The target is a histidine triad family protein from Corynebacterium.

Target sequence: MTEIEPSVFTRIINGELPGRFVYRDDVCAAFLTIEPLRYGHVLLVPIEQVDKWTDLDSETWQHLTALSQEIGEAIKTAYDTPRTGFIIAGFDVPHAHIHLFPTEKMSEYDFAKAMAMDATDPKAMDEAAVRIRQHLNTDENGYRNN

Starting binder sequence: MSEKIIRETLRRLQREYPDFSDWEIRYLLAFAYQQGFDDDEERLRFFRHWAERMRRARERRRR

Computed backbone of the complex, before any changes:
Amino acid sequence: MTEIEPSVFTRIINGELPGRFVYRDDVCAAFLTIEPLRYGHVLLVPIEQVDKWTDLDSETWQHLTALSQEIGEAIKTAYDTPRTGFIIAGFDVPHAHIHLFPTEKMSEYDFAKAMAMDATDPKAMDEAAVRIRQHLNTDENGYRNN
Amino acid sequence: MSEKIIRETLRRLQREYPDFSDWEIRYLLAFAYQQGFDDDEERLRFFRHWAERMRRARERRRR
């Protein structure tokens, strides 16, 4: 019996790689990207490892879209930006994911301008996770607080 | 130049961990940079801790 090799996102979700989680439930997880367009840039990822979002079952897709709206509002409020960007691309990791990021202008929709790993401020990355968790009322692992 | 240093570091880690994908190495190195360690040795120790954890998970899956 052949099993699909876990994607990098599956490894993050399973705890095999570290992540800055802001949301987590039985269907999906959201964590900060390591290559942010802006601080507060989140990847919303289904636990089910499916390459193309158009191949997700509709229940999973509906769950993701409802959460993207809630997480998007949290990001917008946490960063006081006029908009939250929403991008699905999917050419680099074969695991469906939605990019959600605070944004105020069209020129920010450019992955070539994403921050390099040594150009991102570790304090700003930690602060992004804390801010978004606060607006979602989630703990350090992304689970909702009661 | 930060881009050159990162490329050289990635190549070295790819040689050291040939069983990991380029994306796995890139992700883990980026995460290590974003922890704000005081020196390169602490950052590499963080990297190696997680790399060994990931290697053990791969070995369990391939049985």

All structures here are computed models, so every effect on binding is a prediction, not a measurement.

## Trial 1

The starting design, the first baseline, receives lysine in place of Leu29, serine in place of Ala30, glutamine in place of Phe46 and isoleucine in place of Met54. The original residues touch target Met117 (Leu29 and Ala30), Ile34 (Ala30), Pro18 (Phe46), and Arg11 and Leu17 (Met54).

The set is predicted to impair binding severely and is dropped. No reliable complex emerges, so new contacts are unknown, but polar groups may suit these largely nonpolar sites poorly.

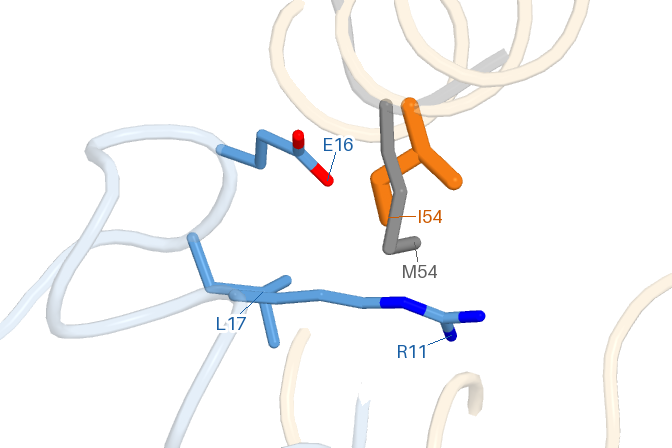
Isoleucine in place of Met54 near target Arg11, Glu16 and Leu17, with the old side chain gray, the new one orange and target residues blue. Throughout, dashed lines are the polar contacts of just the one model drawn; the description keeps to bonds found in a majority of the models.

## Trial 2

The binder takes alanine in place of Arg11, methionine in place of Trp23, leucine in place of Met54 and isoleucine in place of Ala57. Its Arg11 has no stable target contact. Trp23 touches target Ile34, Asp92 and Val93, Met54 touches target Arg11 and Leu17, and Ala57 meets target Glu16.

These edits are predicted to improve binding, and all enter the baseline. Met23 lies against target Val8 and Val93, Leu54 against Arg11 and Ile57 against Glu16, while Ala11 makes no contact. Flexible methionine may fit the valines better than a rigid ring, though no edit is isolated.

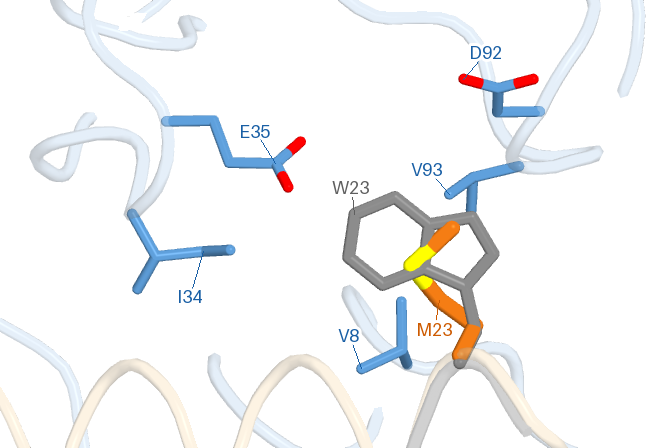
Methionine in place of Trp23, with target Val8, Ile34, Asp92 and Val93.

## Trial 3

The edits are valine in place of Arg58 and glutamate in place of Arg61. Both arginines sit near the target's positively charged Arg11, and Arg61 forms a salt bridge with target Glu16.

The pair is predicted to improve binding and is carried forward. Val58 grazes target Arg11, while Glu61 forms a salt bridge with it, despite lying near the like-charged Glu16. Binder Arg62 gains a bridge to target Glu5, and Glu24 reaches target Val8. Relief of repulsion around target Arg11 is a likely explanation.

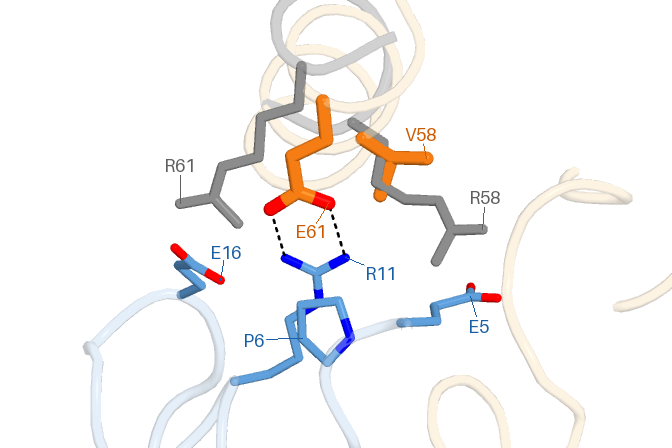
Valine in place of Arg58 and glutamate in place of Arg61, with target Glu5, Arg11 and Glu16.

## Trial 4

This trial puts methionine in place of Ile6, tryptophan in place of Leu28, methionine in place of Ala30 and methionine in place of Leu54. In that order, the old residues contact target Met117 and Asp118; Leu17 and Pro18; Ile34 and Met117; and Arg11 and Leu17.

The combination is predicted to impair binding sharply, and the baseline stands. The model finds no dependable arrangement for the complex. Larger side chains at binder positions 28 and 30 may crowd the interface.

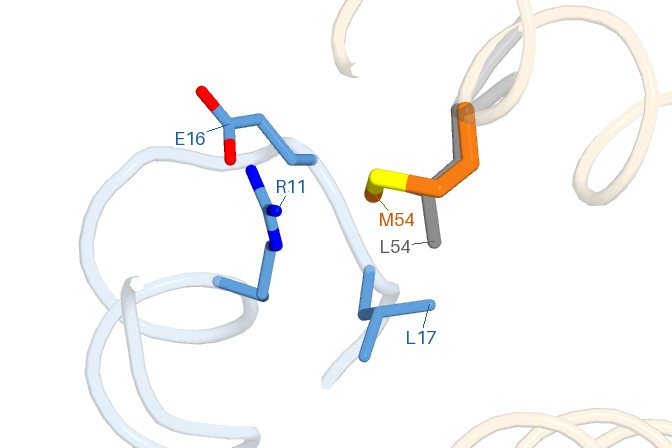
Methionine in place of Leu54, with target Arg11, Glu16 and Leu17.

## Trial 5

The binder receives glutamine in place of both Arg26 and Leu28, tyrosine in place of Phe31 and asparagine in place of Gly36. Arg26 pairs with target Glu35 and touches Met117. Leu28 covers target Leu17 and Pro18, Phe31 spans Pro18 to Arg20, and Gly36 brushes Pro122.

The edits are predicted to impair binding and are discarded. Gln26 loses the salt bridge, Gln28 loses target Pro18 and Tyr31 loses Arg20, while Asn36 stays peripheral. Both lost charge pairing and thinner packing could contribute.

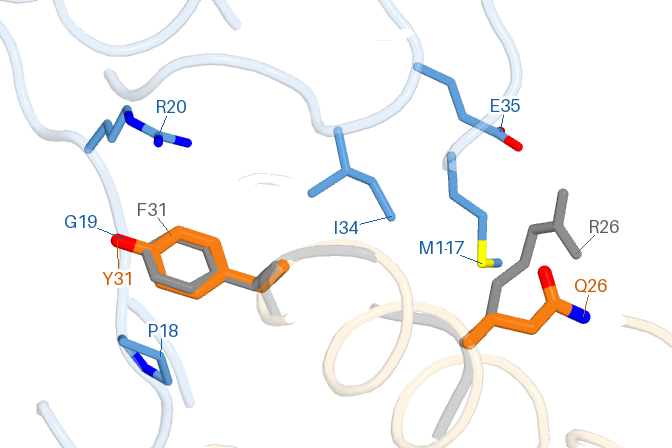
Glutamine in place of Arg26 and tyrosine in place of Phe31, with target Pro18, Arg20 and Glu35.

## Trial 6

Arginine goes in place of Glu3, which has no lasting target contact, and tyrosine in place of Phe46, which now only skims target Pro18.

Predicted binding is essentially unchanged, so the baseline stays. Arg3 makes no steady contact, and Tyr46 skims the same proline. Both sites seem too peripheral for these edits to matter.

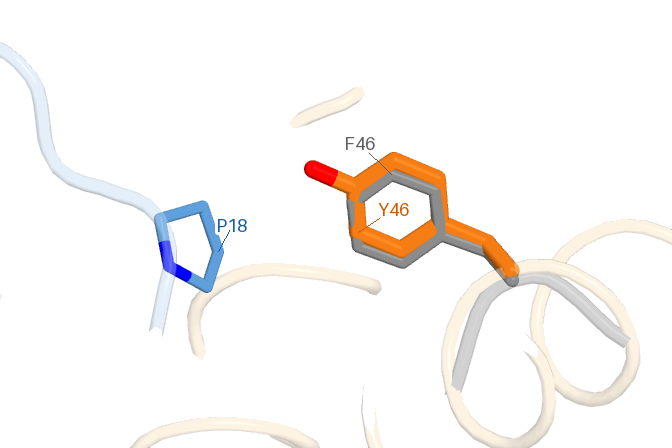
Tyrosine in place of Phe46 beside target Pro18.

## Trial 7

The edits are alanine in place of both Ile6 and Arg26, asparagine in place of Tyr27 and histidine in place of Phe46. Tyr27 nestles among target Val8, Ile12, Leu17 and Ile34 and hydrogen-bonds to the Pro18 backbone. Ile6 touches target Met117 and Asp118, Arg26 meets Glu35 and Met117, and Phe46 skims Pro18.

This variant is predicted to impair binding greatly and is set aside. Asn27 retains only target Val8 and Ala6 only Asp118. Ala26 cannot form the salt bridge, and His46 loses contact. Emptying the tyrosine's hydrophobic site is a plausible major cost, though it is not tested alone.

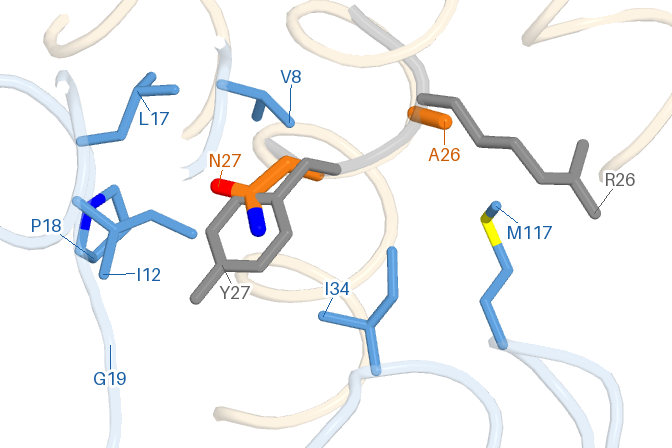
Asparagine in place of Tyr27 and alanine in place of Arg26, with target Val8, Ile12, Leu17 and Ile34.

## Trial 8

The binder takes leucine in place of Gln35, which lightly contacts target Arg20 and Pro122, and tyrosine in place of Trp50, which lies across target Glu16, Leu17 and Pro18.

The pair is predicted to impair binding and is not kept. Leu35 remains marginal, and Tyr50 no longer reaches target Glu16. The smaller ring may cover this loop less well.

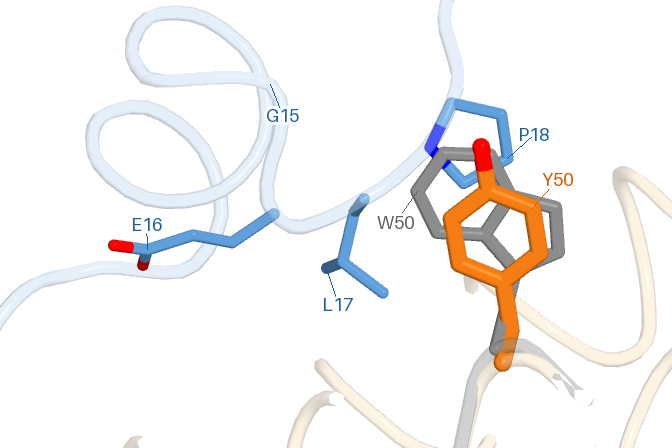
Tyrosine in place of Trp50, with target Glu16, Leu17 and Pro18.

## Trial 9

This trial puts phenylalanine in place of Ser2, alanine in place of Glu24, glycine in place of Arg26 and alanine in place of Gly36. Glu24 touches target Val8 and pairs with Arg11, while Arg26 touches Met117 and pairs with Glu35. Ser2 and Gly36 graze target Asp118 and Pro122, respectively.

Together they are predicted to impair binding, and none is retained. Both salt bridges disappear along with close packing, Phe2 makes no stable contact, and Ala36 remains marginal. Glycine may also loosen the binder's central helix.

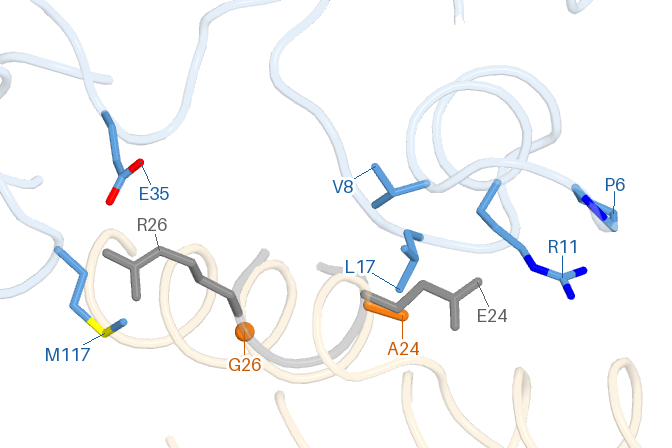
Alanine in place of Glu24 and glycine in place of Arg26, with target Val8, Arg11, Glu35 and Met117.

## Trial 10

Leucine goes in place of Met23, which contacts target Val8 and Val93, and histidine in place of Leu28, which contacts target Leu17 and Pro18.

These edits are predicted to impair binding heavily and are dropped. Leu23 loses target Val8 and His28 loses Pro18. Binder Phe31 and Gln34 also shed contacts, suggesting a wider disturbance of the central helix's fit. As with glutamine earlier, a polar residue at position 28 may suit the proline poorly.

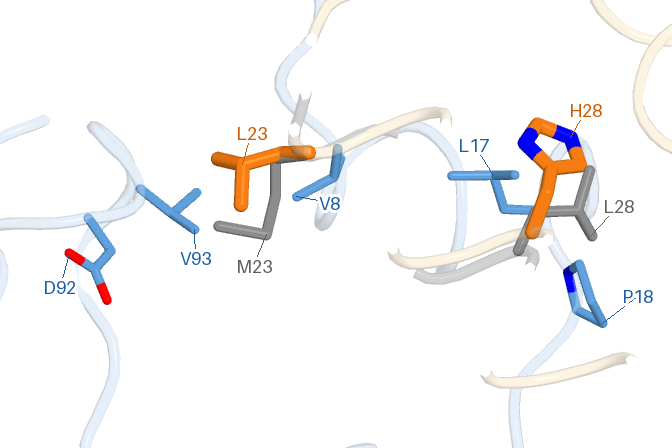
Leucine in place of Met23 and histidine in place of Leu28, with target Val8, Leu17, Pro18 and Val93.

## Trial 11

The edits are threonine in place of Ala30, which rests against target Ile34 and Met117, and asparagine in place of Gln34. That glutamine hydrogen-bonds to target Arg20, Thr120 and the Ile34 backbone, and lies against Ile34, Thr120 and Met125.

The pair is predicted to impair binding, leaving the baseline unchanged. Thr30 keeps the alanine's partners. Asn34 loses the bond to target Ile34 and the packing against Ile34 and Thr120, probably because it is shorter.

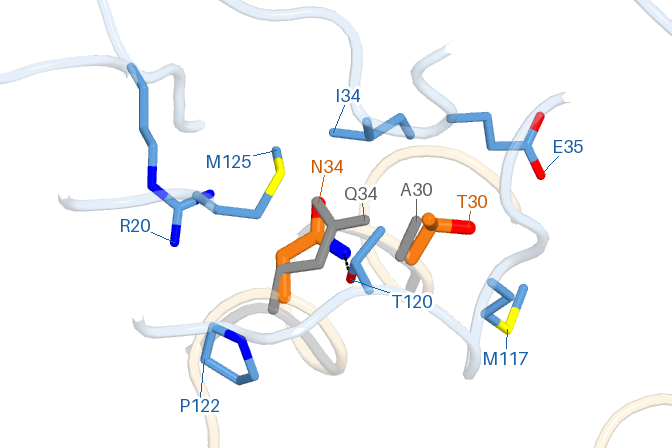
Threonine in place of Ala30 and asparagine in place of Gln34, with target Ile34, Met117 and Thr120.

## Trial 12

The binder receives proline in place of Gln35, phenylalanine in place of Leu54, isoleucine in place of Val58 and glycine in place of Arg62. Gln35 brushes target Arg20 and Pro122, Leu54 touches Arg11 and Leu17, Val58 grazes Arg11, and Arg62 pairs with Glu5.

The set is predicted to impair binding strongly and is discarded. Pro35 gains packing around target Pro122, Phe54 adds Glu16, and Ile58 changes little. However, the salt bridges from binder positions 24 and 62 vanish. Proline may distort the helix, and the bulky ring may shift the interface.

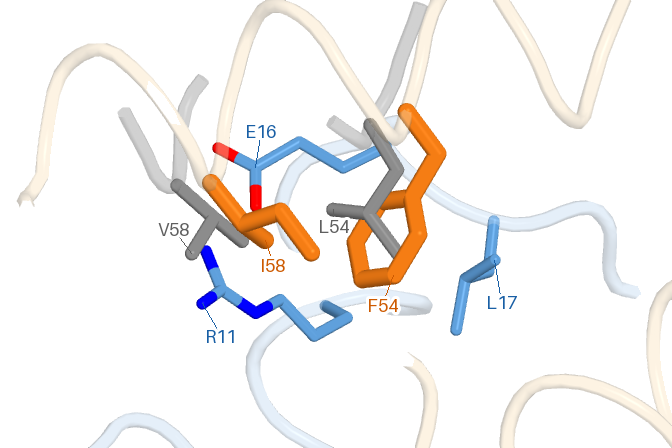
Phenylalanine in place of Leu54 and isoleucine in place of Val58, with target Arg11, Glu16 and Leu17.

## Trial 13

Histidine goes in place of Asp19, a loop residue grazing target Glu5, and tyrosine in place of Gln35, at the fringe of target Arg20 and Pro122.

The edits are predicted to impair binding and are not adopted. His19 makes no steady contact and Tyr35 stays at the fringe, small differences that do not explain the result.

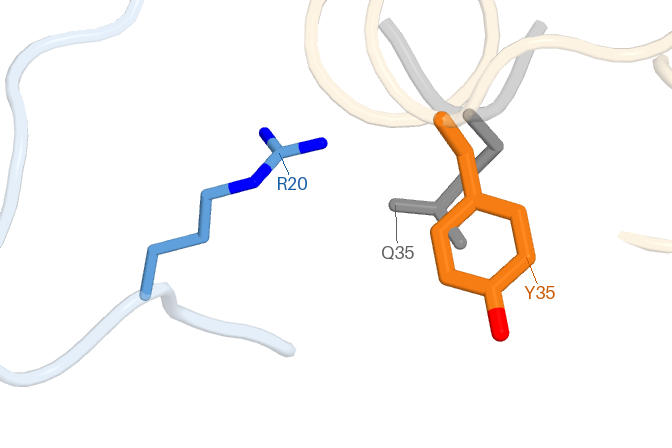
Tyrosine in place of Gln35 near target Arg20.

## Trial 14

This trial puts serine in place of Met1, which has no regular target partner, and lysine in place of Met23, which touches target Val8 and Val93.

Predicted binding holds about level, and the baseline remains. Ser1 stays free, while Lys23 keeps target Val8 and trades Val93 for Asp92. Its long, flexible chain may stand in for methionine's.

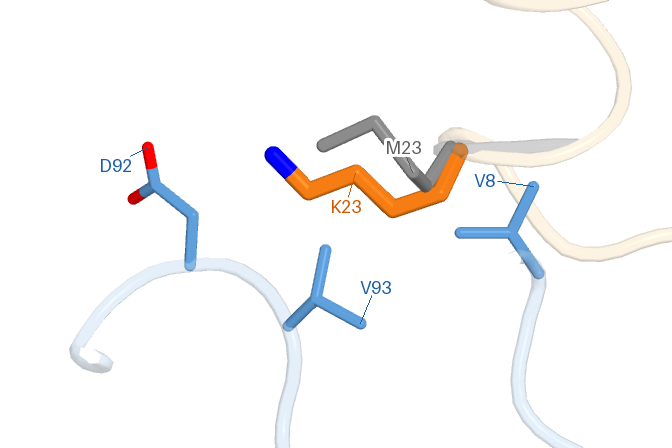
Lysine in place of Met23, with target Val8, Asp92 and Val93.

## Trial 15

The edits are phenylalanine in place of Ile6, proline in place of Asp19, threonine in place of Ala30 and methionine in place of Tyr33. Ile6 and Tyr33 both contact target Met117 and Asp118, Ala30 meets Ile34 and Met117, and Asp19 grazes Glu5.

The combination is predicted to impair binding and is set aside. Phe6 and Met33 lose target Asp118, Pro19 makes no contact, and Thr30 keeps its neighbors. Binder Arg26 and Leu29 lose Met117, and the bridge to target Glu35 breaks, suggesting a poorer fit across this patch.

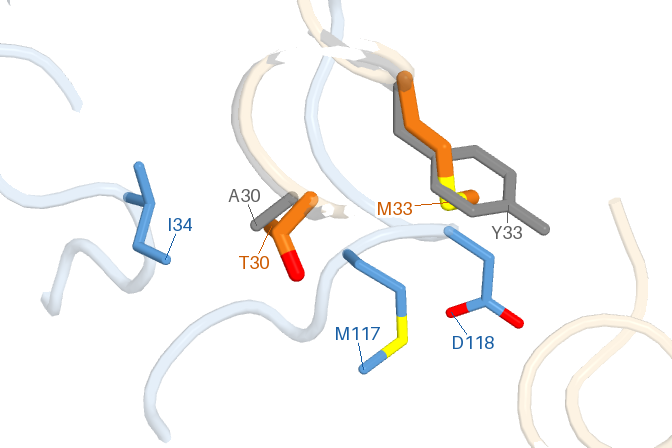
Methionine in place of Tyr33 and threonine in place of Ala30, with target Ile34, Met117 and Asp118.

## Trial 16

The binder takes leucine in place of Met1, which lacks a steady target contact, and glutamine in place of Glu24, which touches target Val8 and forms a salt bridge with Arg11.

The pair is predicted to leave binding much the same and is not carried forward. Leu1 remains free, and Gln24 keeps target Val8 without the bridge. That bridge therefore seems dispensable, perhaps because binder Glu61 also pairs with target Arg11.

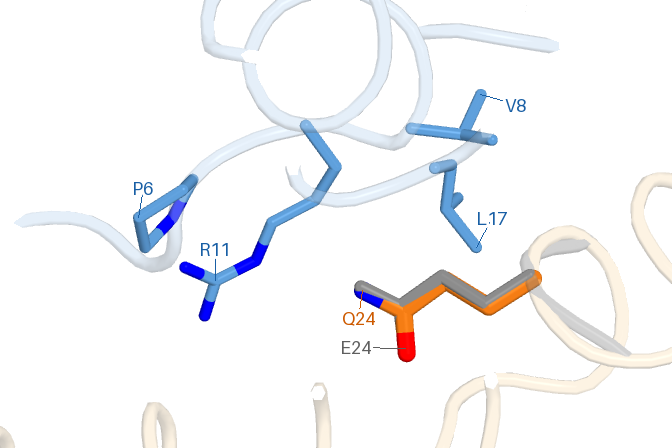
Glutamine in place of Glu24, with target Val8 and Arg11.

## Trial 17

This trial puts leucine in place of Ile6, histidine in place of Tyr27, methionine in place of Phe31 and alanine in place of Leu54. Ile6 touches target Met117 and Asp118, and Tyr27 occupies the hydrophobic site by Val8 and Ile12. Phe31 spans target Pro18 to Arg20, and Leu54 meets Arg11 and Leu17.

The edits are predicted to impair binding severely and are dropped. His27 preserves the tyrosine's contacts, but Leu6 loses target Asp118, Met31 loses Arg20 and Ala54 makes only glancing contact. The salt bridges from binder Glu61 and Arg62 also break, so the small alanine may leave their helix poorly anchored.

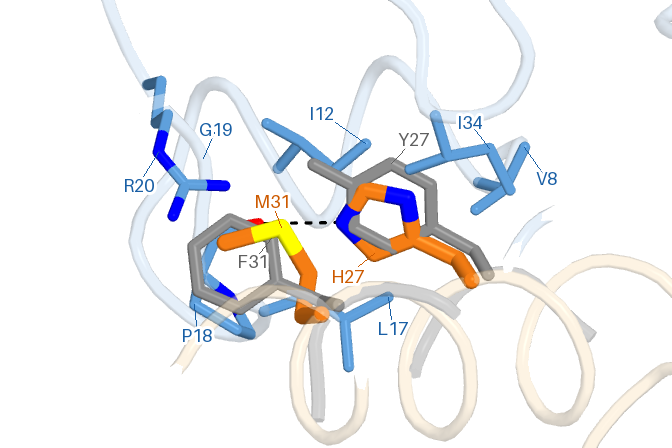
Histidine in place of Tyr27 and methionine in place of Phe31, with target Val8, Ile12, Pro18 and Arg20.

## Trial 18

The binder receives phenylalanine in place of Leu29, tyrosine in place of Phe31, alanine in place of Leu54 and isoleucine in place of Glu61. Leu29 touches target Met117, Phe31 covers Pro18 to Arg20, Leu54 contacts Arg11 and Leu17, and Glu61 pairs with Arg11.

This variant is predicted to impair binding greatly, and the baseline stands. Phe29 keeps target Met117, but Tyr31 loses Arg20, Ala54 touches only Glu16 and Ile61 makes no stable contact. Losing both packing and charge pairing at target Arg11 probably contributes.

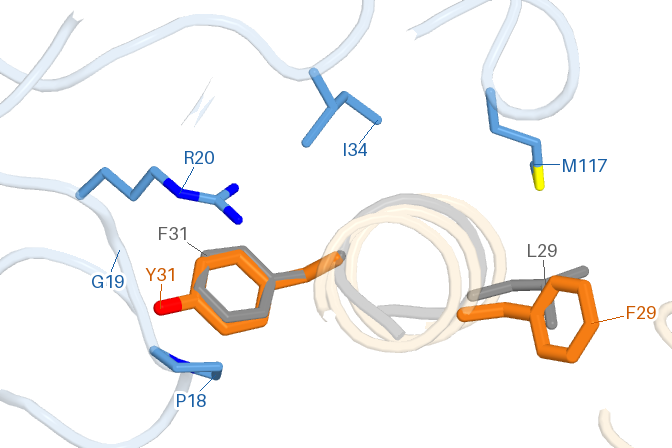
Phenylalanine in place of Leu29 and tyrosine in place of Phe31, with target Pro18, Arg20 and Met117.

## Trial 19

Glutamate goes in place of Ile6, which contacts target Met117 and Asp118, and methionine in place of Phe46, which skims target Pro18.

The pair is predicted to impair binding sharply and is discarded. Glu6 still touches target Met117 but brings negative charge near Asp118, a likely source of repulsion. Met46 loses contact, and removing the ring could also weaken the binder's own packing.

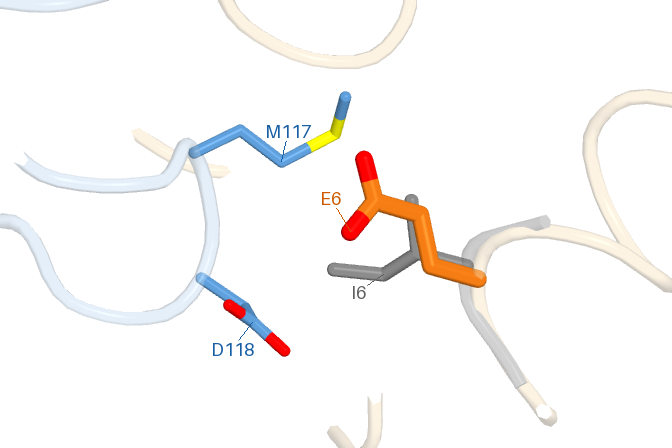
Glutamate in place of Ile6, with target Met117 and Asp118.

## The best design

The best design is the baseline from trial 3, which includes the edits of trial 2. It is predicted to bind far better than the start, with a confidently modeled interface.

Final binder sequence: MSEKIIRETLARLQREYPDFSDMEIRYLLAFAYQQGFDDDEERLRFFRHWAERLRRIVERERR

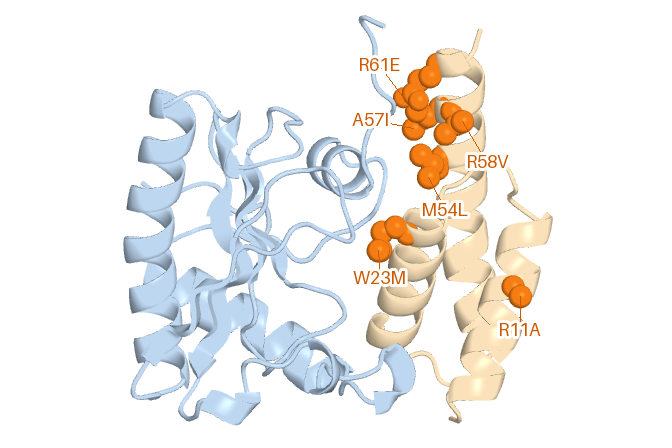
The final complex, with the target pale blue, the binder pale orange and side chains that differ from the start as orange spheres.

## What the predictions favor

Because edits came in groups, preferences at single positions are inferences. The binder's central helix carries most of the interface. The predictions favor tyrosine at 27 in the target's hydrophobic site, leucine at 28 and phenylalanine at 31 along target Leu17 to Arg20, and glutamine at 34 to reach the target's Ile34 backbone. Binder Ile6, Leu29, the small Ala30 and Tyr33 surround target Met117, while Arg26 pairs with target Glu35. Position 23 suits a long, flexible side chain that reaches target Val8, and position 24 accepts glutamate or glutamine.

On the binder's last helix, the predictions favor broad Trp50 and medium-sized Leu54 over target Leu17, Ile57 beside target Glu16, and uncharged Val58 with acidic Glu61 near target Arg11. Binder Arg62 complements target Glu5.

They disfavor positive charge near target Arg11 and negative charge near target Asp118. On the binder, they also weigh against polar residues at 28, larger ones at 30, shortened side chains at 26, 27, 34 or 54, and proline or glycine within the contacting helices.